Redesigning a minibinder against a HEAT repeat protein

The target was a HEAT repeat domain-containing protein from a Marinimicrobia bacterium, possibly a single domain of it. All structures and binding effects described here were computed, not measured.

Target sequence: MNLHPILESLSHGDKRMVQGVEEVIRILNKDNTLFPIIIEGITNDNELIAMRSADAIEKLTINNPEWLQPYKNTLIKLVNDVKQQEVRWHLCQFIPRLTLSLKERIELTEYFKFYLTDKSRIVVTFTMQALVDLAGNDSTMKSDVRPIIEKLMKVGSSAMQSRGRKLLLKLDS

Starting binder sequence: GFEERVAKAKALHPKYKAKFDSGEMQPSEAMNIVMGVFGVDAGVAFKFVDLFFFGDYTAEQVVEELFS

In silico complex, binder last:
């Protein structure tokens, strides 16, 4: 199967090369009809393509969060299915950008709880933020998330404790 | 080379470590800085931040781990 040129540009070199992602971002800002290709790229067997697809998606959807909405159901399933750390922490950043029902937010919260077992403090830290973002203003979800943040602060670095304190303030607001 | 990368890594803590530890600098911002300084993608930057900003690796240790 021929690899799409956009995904091919994400396959070059090793993880120490950034230029492919920046080029893909420039292309998609000019022609967003190519966005579905990098959504498909998240599940590519090549881990470099998968990570860089997620990275491009994250960067593009800071200012274009609505681009995610047609793929909501696919993305919810990916949160549950993905094992690759590099994809996981990108999902933590852009999944909360979706417009989600309460039921979907509860479902995603249960899936993201599994990310808390990751040995990477970055995955855990991004997950703490995602859990708080998904809770939003819902009192029940806030009550579920609060003790999770508190527990992680007990065992965390000073950086995790500082972030946890900020997240607890947001939960109490 | 190794010594140049170590010097670049050493320069990061005086500029950013306090902001990182206080939460003023988010992990994604730290990763973007690392990507720019070392010309690396998010995967290498992620490991760099995990080891050097969250963890206790010295500049020499993180450079040897990720760039050797």

The starting design, a 68-residue minibinder, met the target with three helices. The first lay by target A159, S162, R163 and K166. From the second, P27 and M31 rested against a patch formed by target W89 and F126. The third laid F46, V49, D50 and F54 around target I122, with D50 forming a salt bridge to target R121. Each mutant was built on the best design so far, called the current lead, and compared with it.

The first mutant carried G43R, in the third helix, where glycine had only grazed target K15, M51 and E86. With this replacement, the complex was predicted to form more readily, and the mutant became the current lead. The arginine only brushed target E47, while binder D41 and F54 lost some packing. A positive charge may suit this acidic neighborhood, but the contacts did not explain the gain.

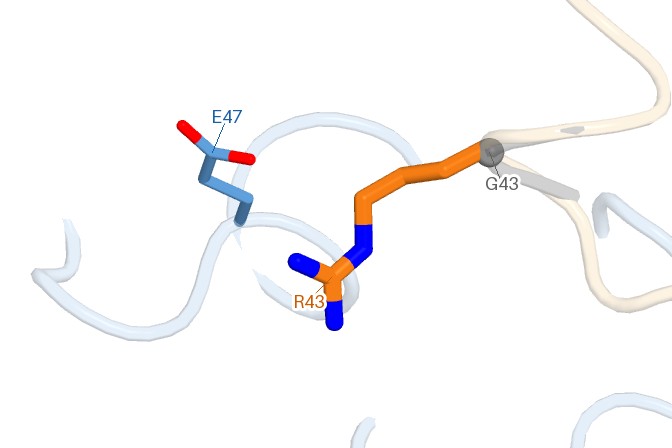
G43R near target E47, with the old binder overlaid on the new pose, the old side chain gray, the new one orange and target residues blue. In every panel, a dashed line is a polar contact in that particular model; the discussion ignores those that don't recur across predictions.

D50F, also in the third helix, replaced an aspartate that hydrogen-bonded to target S120 and the backbone of R121 and I122. It sharply lowered predicted affinity and was discarded. No reliable pose emerged, probably because a bulky ring cannot accept the hydrogen bonds offered by those backbone NH groups.

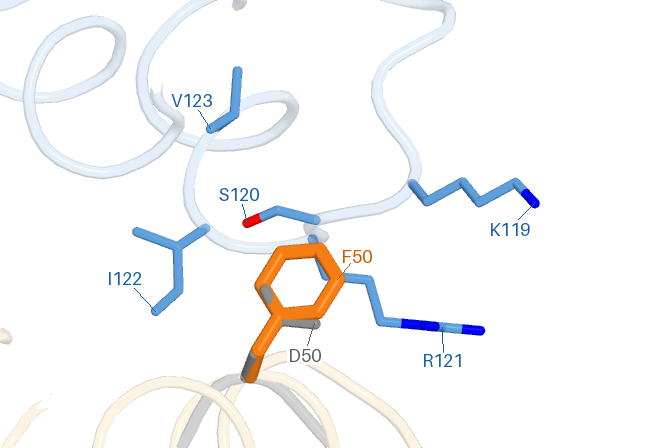
D50F overlaid on the earlier pose, beside target S120, R121 and I122.

The next mutant combined F20Y, in the first helix, with A42S, in the third. The phenylalanine had skimmed target R163, and the alanine had rested on target M17. The pair was a predicted upgrade to binding, and both were kept. Each new residue made the same contact as before, while binder D21 gained a backbone hydrogen bond with target K166 and binder N32 reached target M17. The fit may have adjusted subtly, but neither replacement could be credited alone.

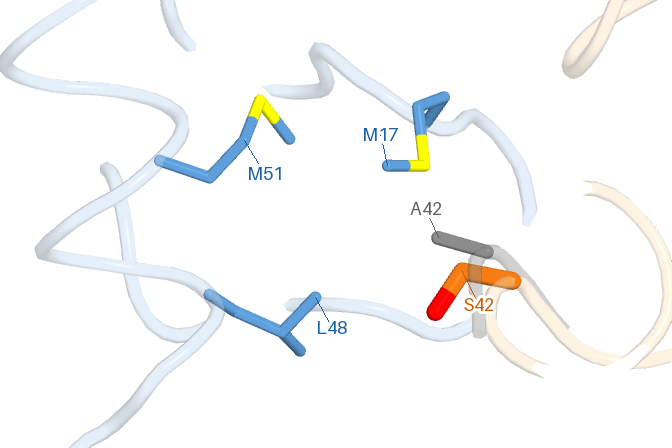
A42S beside target M17, L48 and M51.

D50E lengthened the aspartate that bonded to target S120 and the neighboring backbone and paired with R121. Modelled binding dropped, so aspartate stayed. The pose shifted, and glutamate kept the bond to S120 but lost the backbone bonds and the salt bridge. The charge was unchanged, which suggests that this site also selects for length.

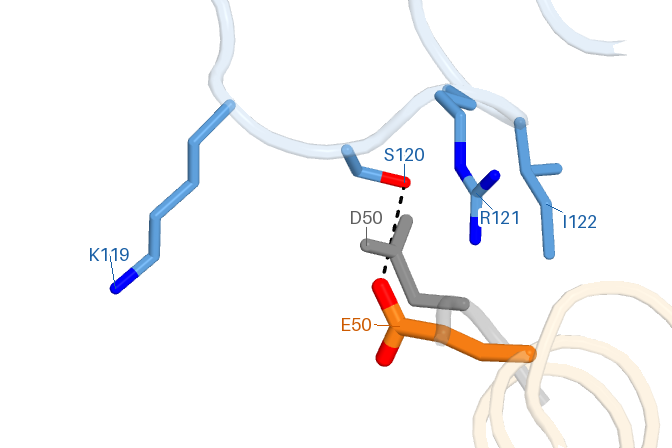
D50E beside target S120, R121 and I122.

P27E, in the second helix, replaced a proline nestled against target W89, I122 and F126. It was expected to weaken binding greatly and was rejected. The mutant had no dependable pose. Burying a carboxylate among nonpolar side chains is costly, and the proline's rigidity may also have helped shape the start of the helix.

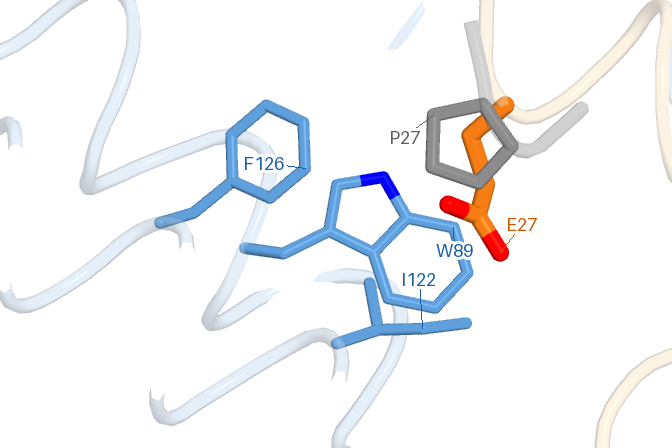
P27E overlaid on the earlier pose, among target W89, I122 and F126.

F46I changed a third-helix phenylalanine that lay against target Q85, W89 and I122. In this binder, it strongly reduced predicted binding and was not kept. The complex could not be modelled with confidence. Isoleucine is hydrophobic too, but its shorter, branched shape probably could not fill the space of a flat ring.

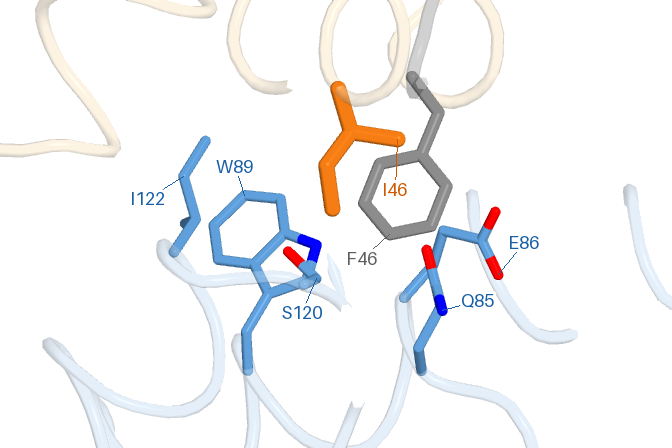
F46I among target Q85, W89 and I122.

Q26E altered the loop before the second helix, where glutamine hydrogen-bonded to target Q93. With this replacement, the complex was predicted to form far less readily, and glutamine was retained. No convincing pose was found. Glutamate has nearly the same shape but cannot donate a hydrogen bond, and its charge may have been repelled by nearby target E58.

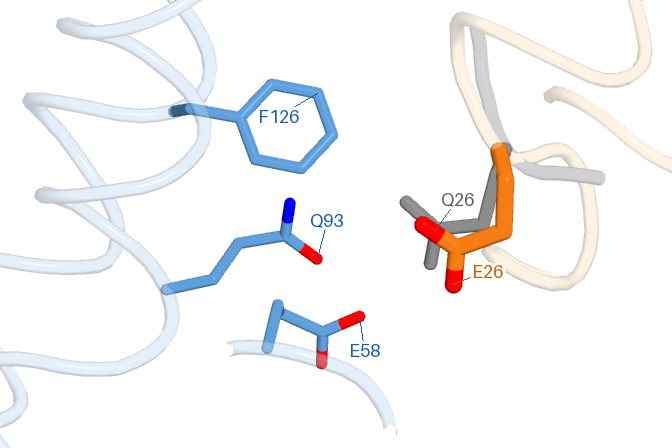
Q26E overlaid on the earlier pose, near target E58, Q93 and F126.

S42L and F46K came together in the third helix, replacing the serine on target M17 and the ring on target Q85, W89 and I122. They cut computed affinity severely, and both were dropped. The binder's placement became uncertain. Losing the ring could have been enough, as with F46I, so the effect of leucine at position 42 remained unknown.

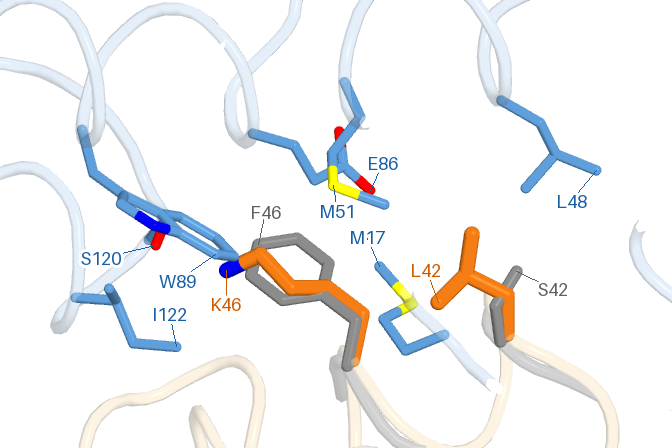
F46K and S42L overlaid on the earlier pose, near target M17, M51, W89 and I122.

S28E replaced a second-helix serine in faint contact with target M17, V18 and D55. It was roughly neutral for predicted binding, and the current lead stood. Glutamate packed against M17 and V18 and hydrogen-bonded to target H90, but it also sat close to the negative D55, and binder N32 lost its contact with target M17. The gains and costs may have cancelled.

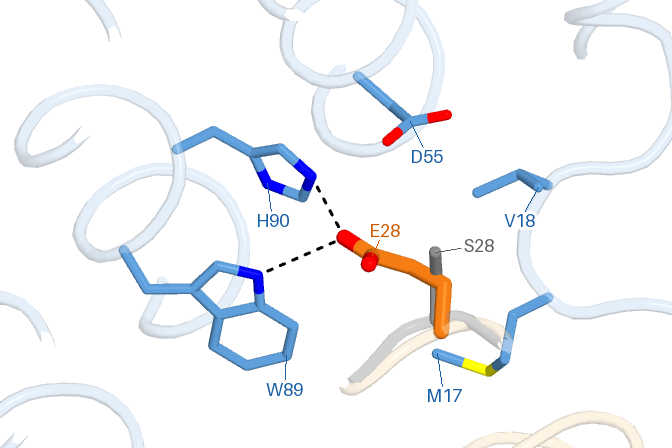
S28E near target M17, V18, D55 and H90.

F54D replaced a third-helix ring that covered target R121, I122, T125 and F126, at a position whose backbone bonded to target S157. Modelled binding fell steeply, and the mutant was set aside. In a shifted pose, the aspartate touched target A159 and formed a salt bridge with K166, while binder R43 paired with target E86. These ion pairs apparently could not make up for the lost aromatic packing.

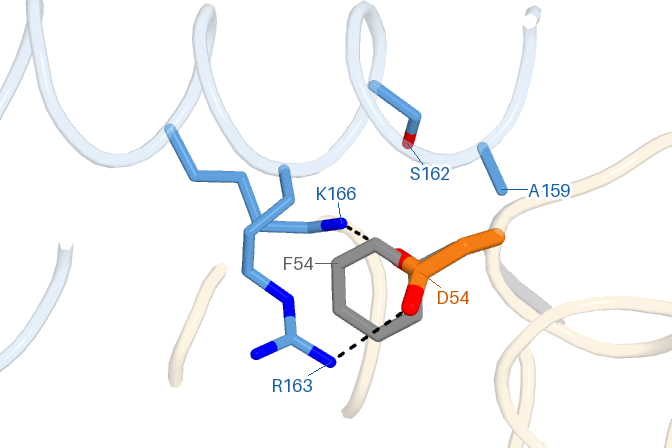
F54D near target A159, R163 and K166, with the old binder overlaid on the new pose.

F54M put methionine in place of the same ring on target R121, I122, T125 and F126. It was expected to weaken binding substantially, so phenylalanine remained. No trustworthy pose resulted. Together with F54D, this suggested that the site needs a broad, rigid surface that even a flexible hydrophobic chain cannot supply.

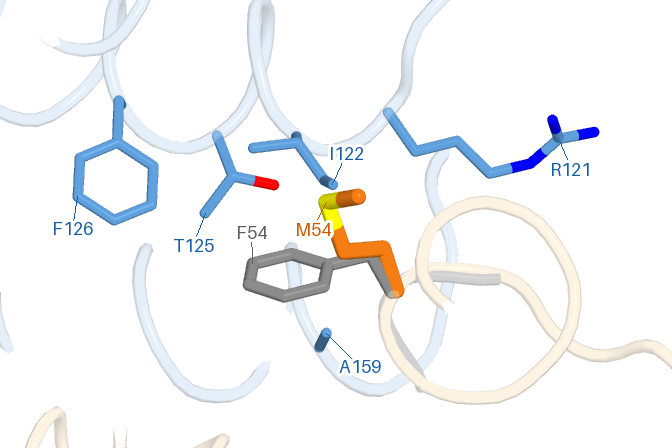
F54M overlaid on the earlier pose, near target R121, I122, T125 and F126.

Another mutant paired D50T with D56E. Binder D50 had bonded to target S120, R121 and I122, while D56, in the loop after the third helix, had touched target S157 and hydrogen-bonded to S158. In this binder, the pair greatly reduced predicted binding, and neither was adopted. The pose was left unresolved. Losing the aspartate at position 50 was a plausible cause, given the earlier mutants there, but D56E may have contributed.

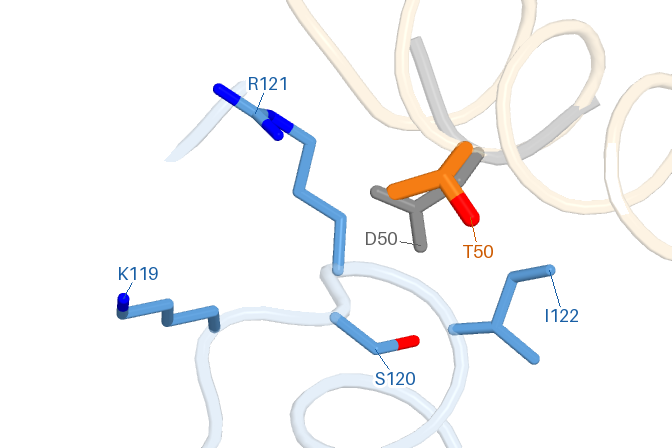
D50T overlaid on the earlier pose, beside target S120, R121 and I122.

K17M changed a first-helix lysine at the fringe of target S158 and A159. With this replacement, the complex was predicted to form more readily, giving a new current lead. Binder M17 packed on A159 and binder Y20 reached target F126, though D50 lost its packing on R121. An uncharged chain probably suited the small nonpolar alanine better, especially in a region that was already positively charged.

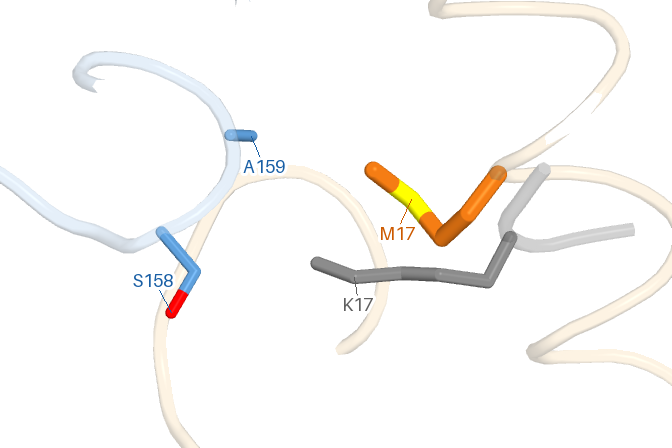
K17M beside target S158 and A159.

G23E added a side chain in the loop after the first helix, where glycine had made no lasting contact. It raised computed affinity and was carried forward. The glutamate formed a salt bridge with target K166, a likely source of the gain. Meanwhile, binder Y20 moved from target F126 to A159, D50 regained its packing on R121, and D56 lost a hydrogen bond to target S158.

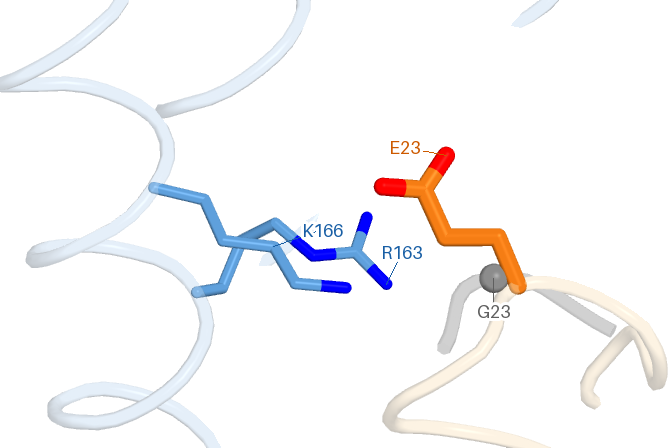
G23E near target R163 and K166.

E29W replaced a second-helix glutamate that lightly touched target K59. It was a predicted downgrade to binding and went no further. The tryptophan found no stable partner, although binder D56 recovered its bond to target S158. The mutant probably gave up an attraction to the lysine and gained no packing in return.

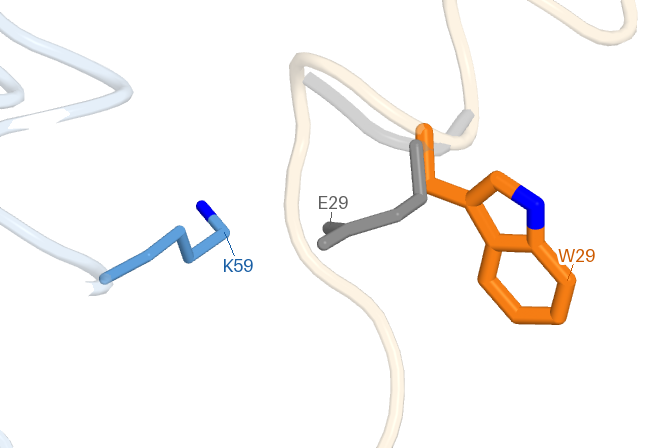
E29W near target K59.

G36A added a methyl group in the second helix, where glycine had just reached target K15. Modelled binding stayed about level, and the current lead was unchanged. Alanine made no consistent contact. Binder M35 and S42 picked up contacts with target D14, but binder D41 came near that same negative charge, possibly offsetting them.

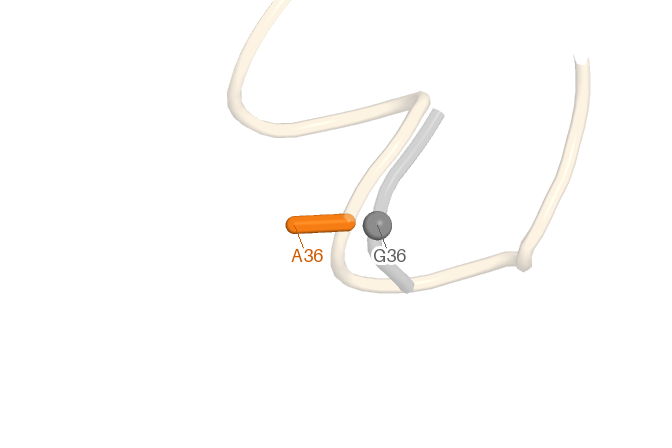
G36A, with no target residue close enough to be drawn.

Y20L and E29D were then made together. The first-helix tyrosine had packed on target A159 and R163 and hydrogen-bonded to the A159 backbone, while the second-helix glutamate had grazed target K59. The pair was expected to improve binding, and it became the current lead. Leucine hardly touched R163, but D29 formed a salt bridge with K59. Binder D21 took over the salt bridge to target K166 from E23, which now lay against R163, and binder M35 met target D14. Better charge pairing may explain the gain, though neither replacement was tested alone.

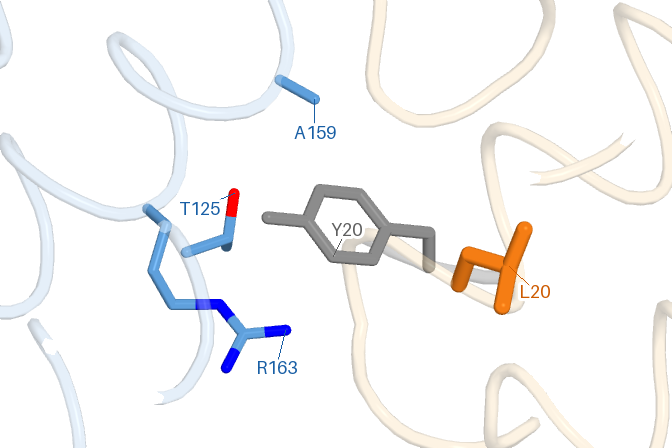
Y20L near target T125, A159 and R163.

That mutant was the best design overall. It differed from the start by K17M, F20L, G23E, E29D, A42S and G43R, and it was predicted to bind far better, with a confidently modelled interface.

Final binder sequence: GFEERVAKAKALHPKYMAKLDSEEMQPSDAMNIVMGVFGVDSRVAFKFVDLFFFGDYTAEQVVEELFS

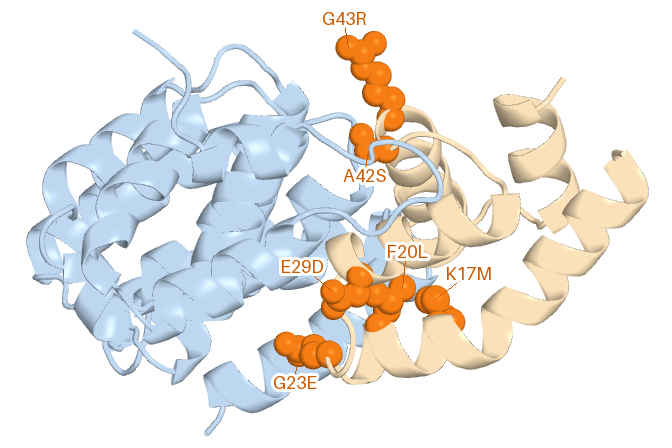
The final complex, with the target pale blue, the binder pale orange and side chains that differ from the start as orange spheres.

For this target, the predictions favored a closely fitted core over target W89, I122 and F126, with a compact proline at binder position 27 and aromatic rings at 46 and 54. Beside it, they favored a short aspartate at 50, to meet target S120, R121 and the adjoining backbone, and a neutral glutamine at 26, facing target Q93.

The predicted gains came around the edges. Methionine at binder position 17 suited target A159, glutamate at 23 suited the basic R163 and K166, and arginine at 43 helped for unclear reasons. Leucine at 20, serine at 42 and aspartate at 29, opposite target K59, were favored only as parts of paired changes. The predictions argued against putting charges in the nonpolar core, trading its rings for aliphatic chains, or placing tryptophan opposite K59. Even conservative replacements such as Q26E and D50E were disfavored, apparently because those sites depend on exact hydrogen-bond partners and reach.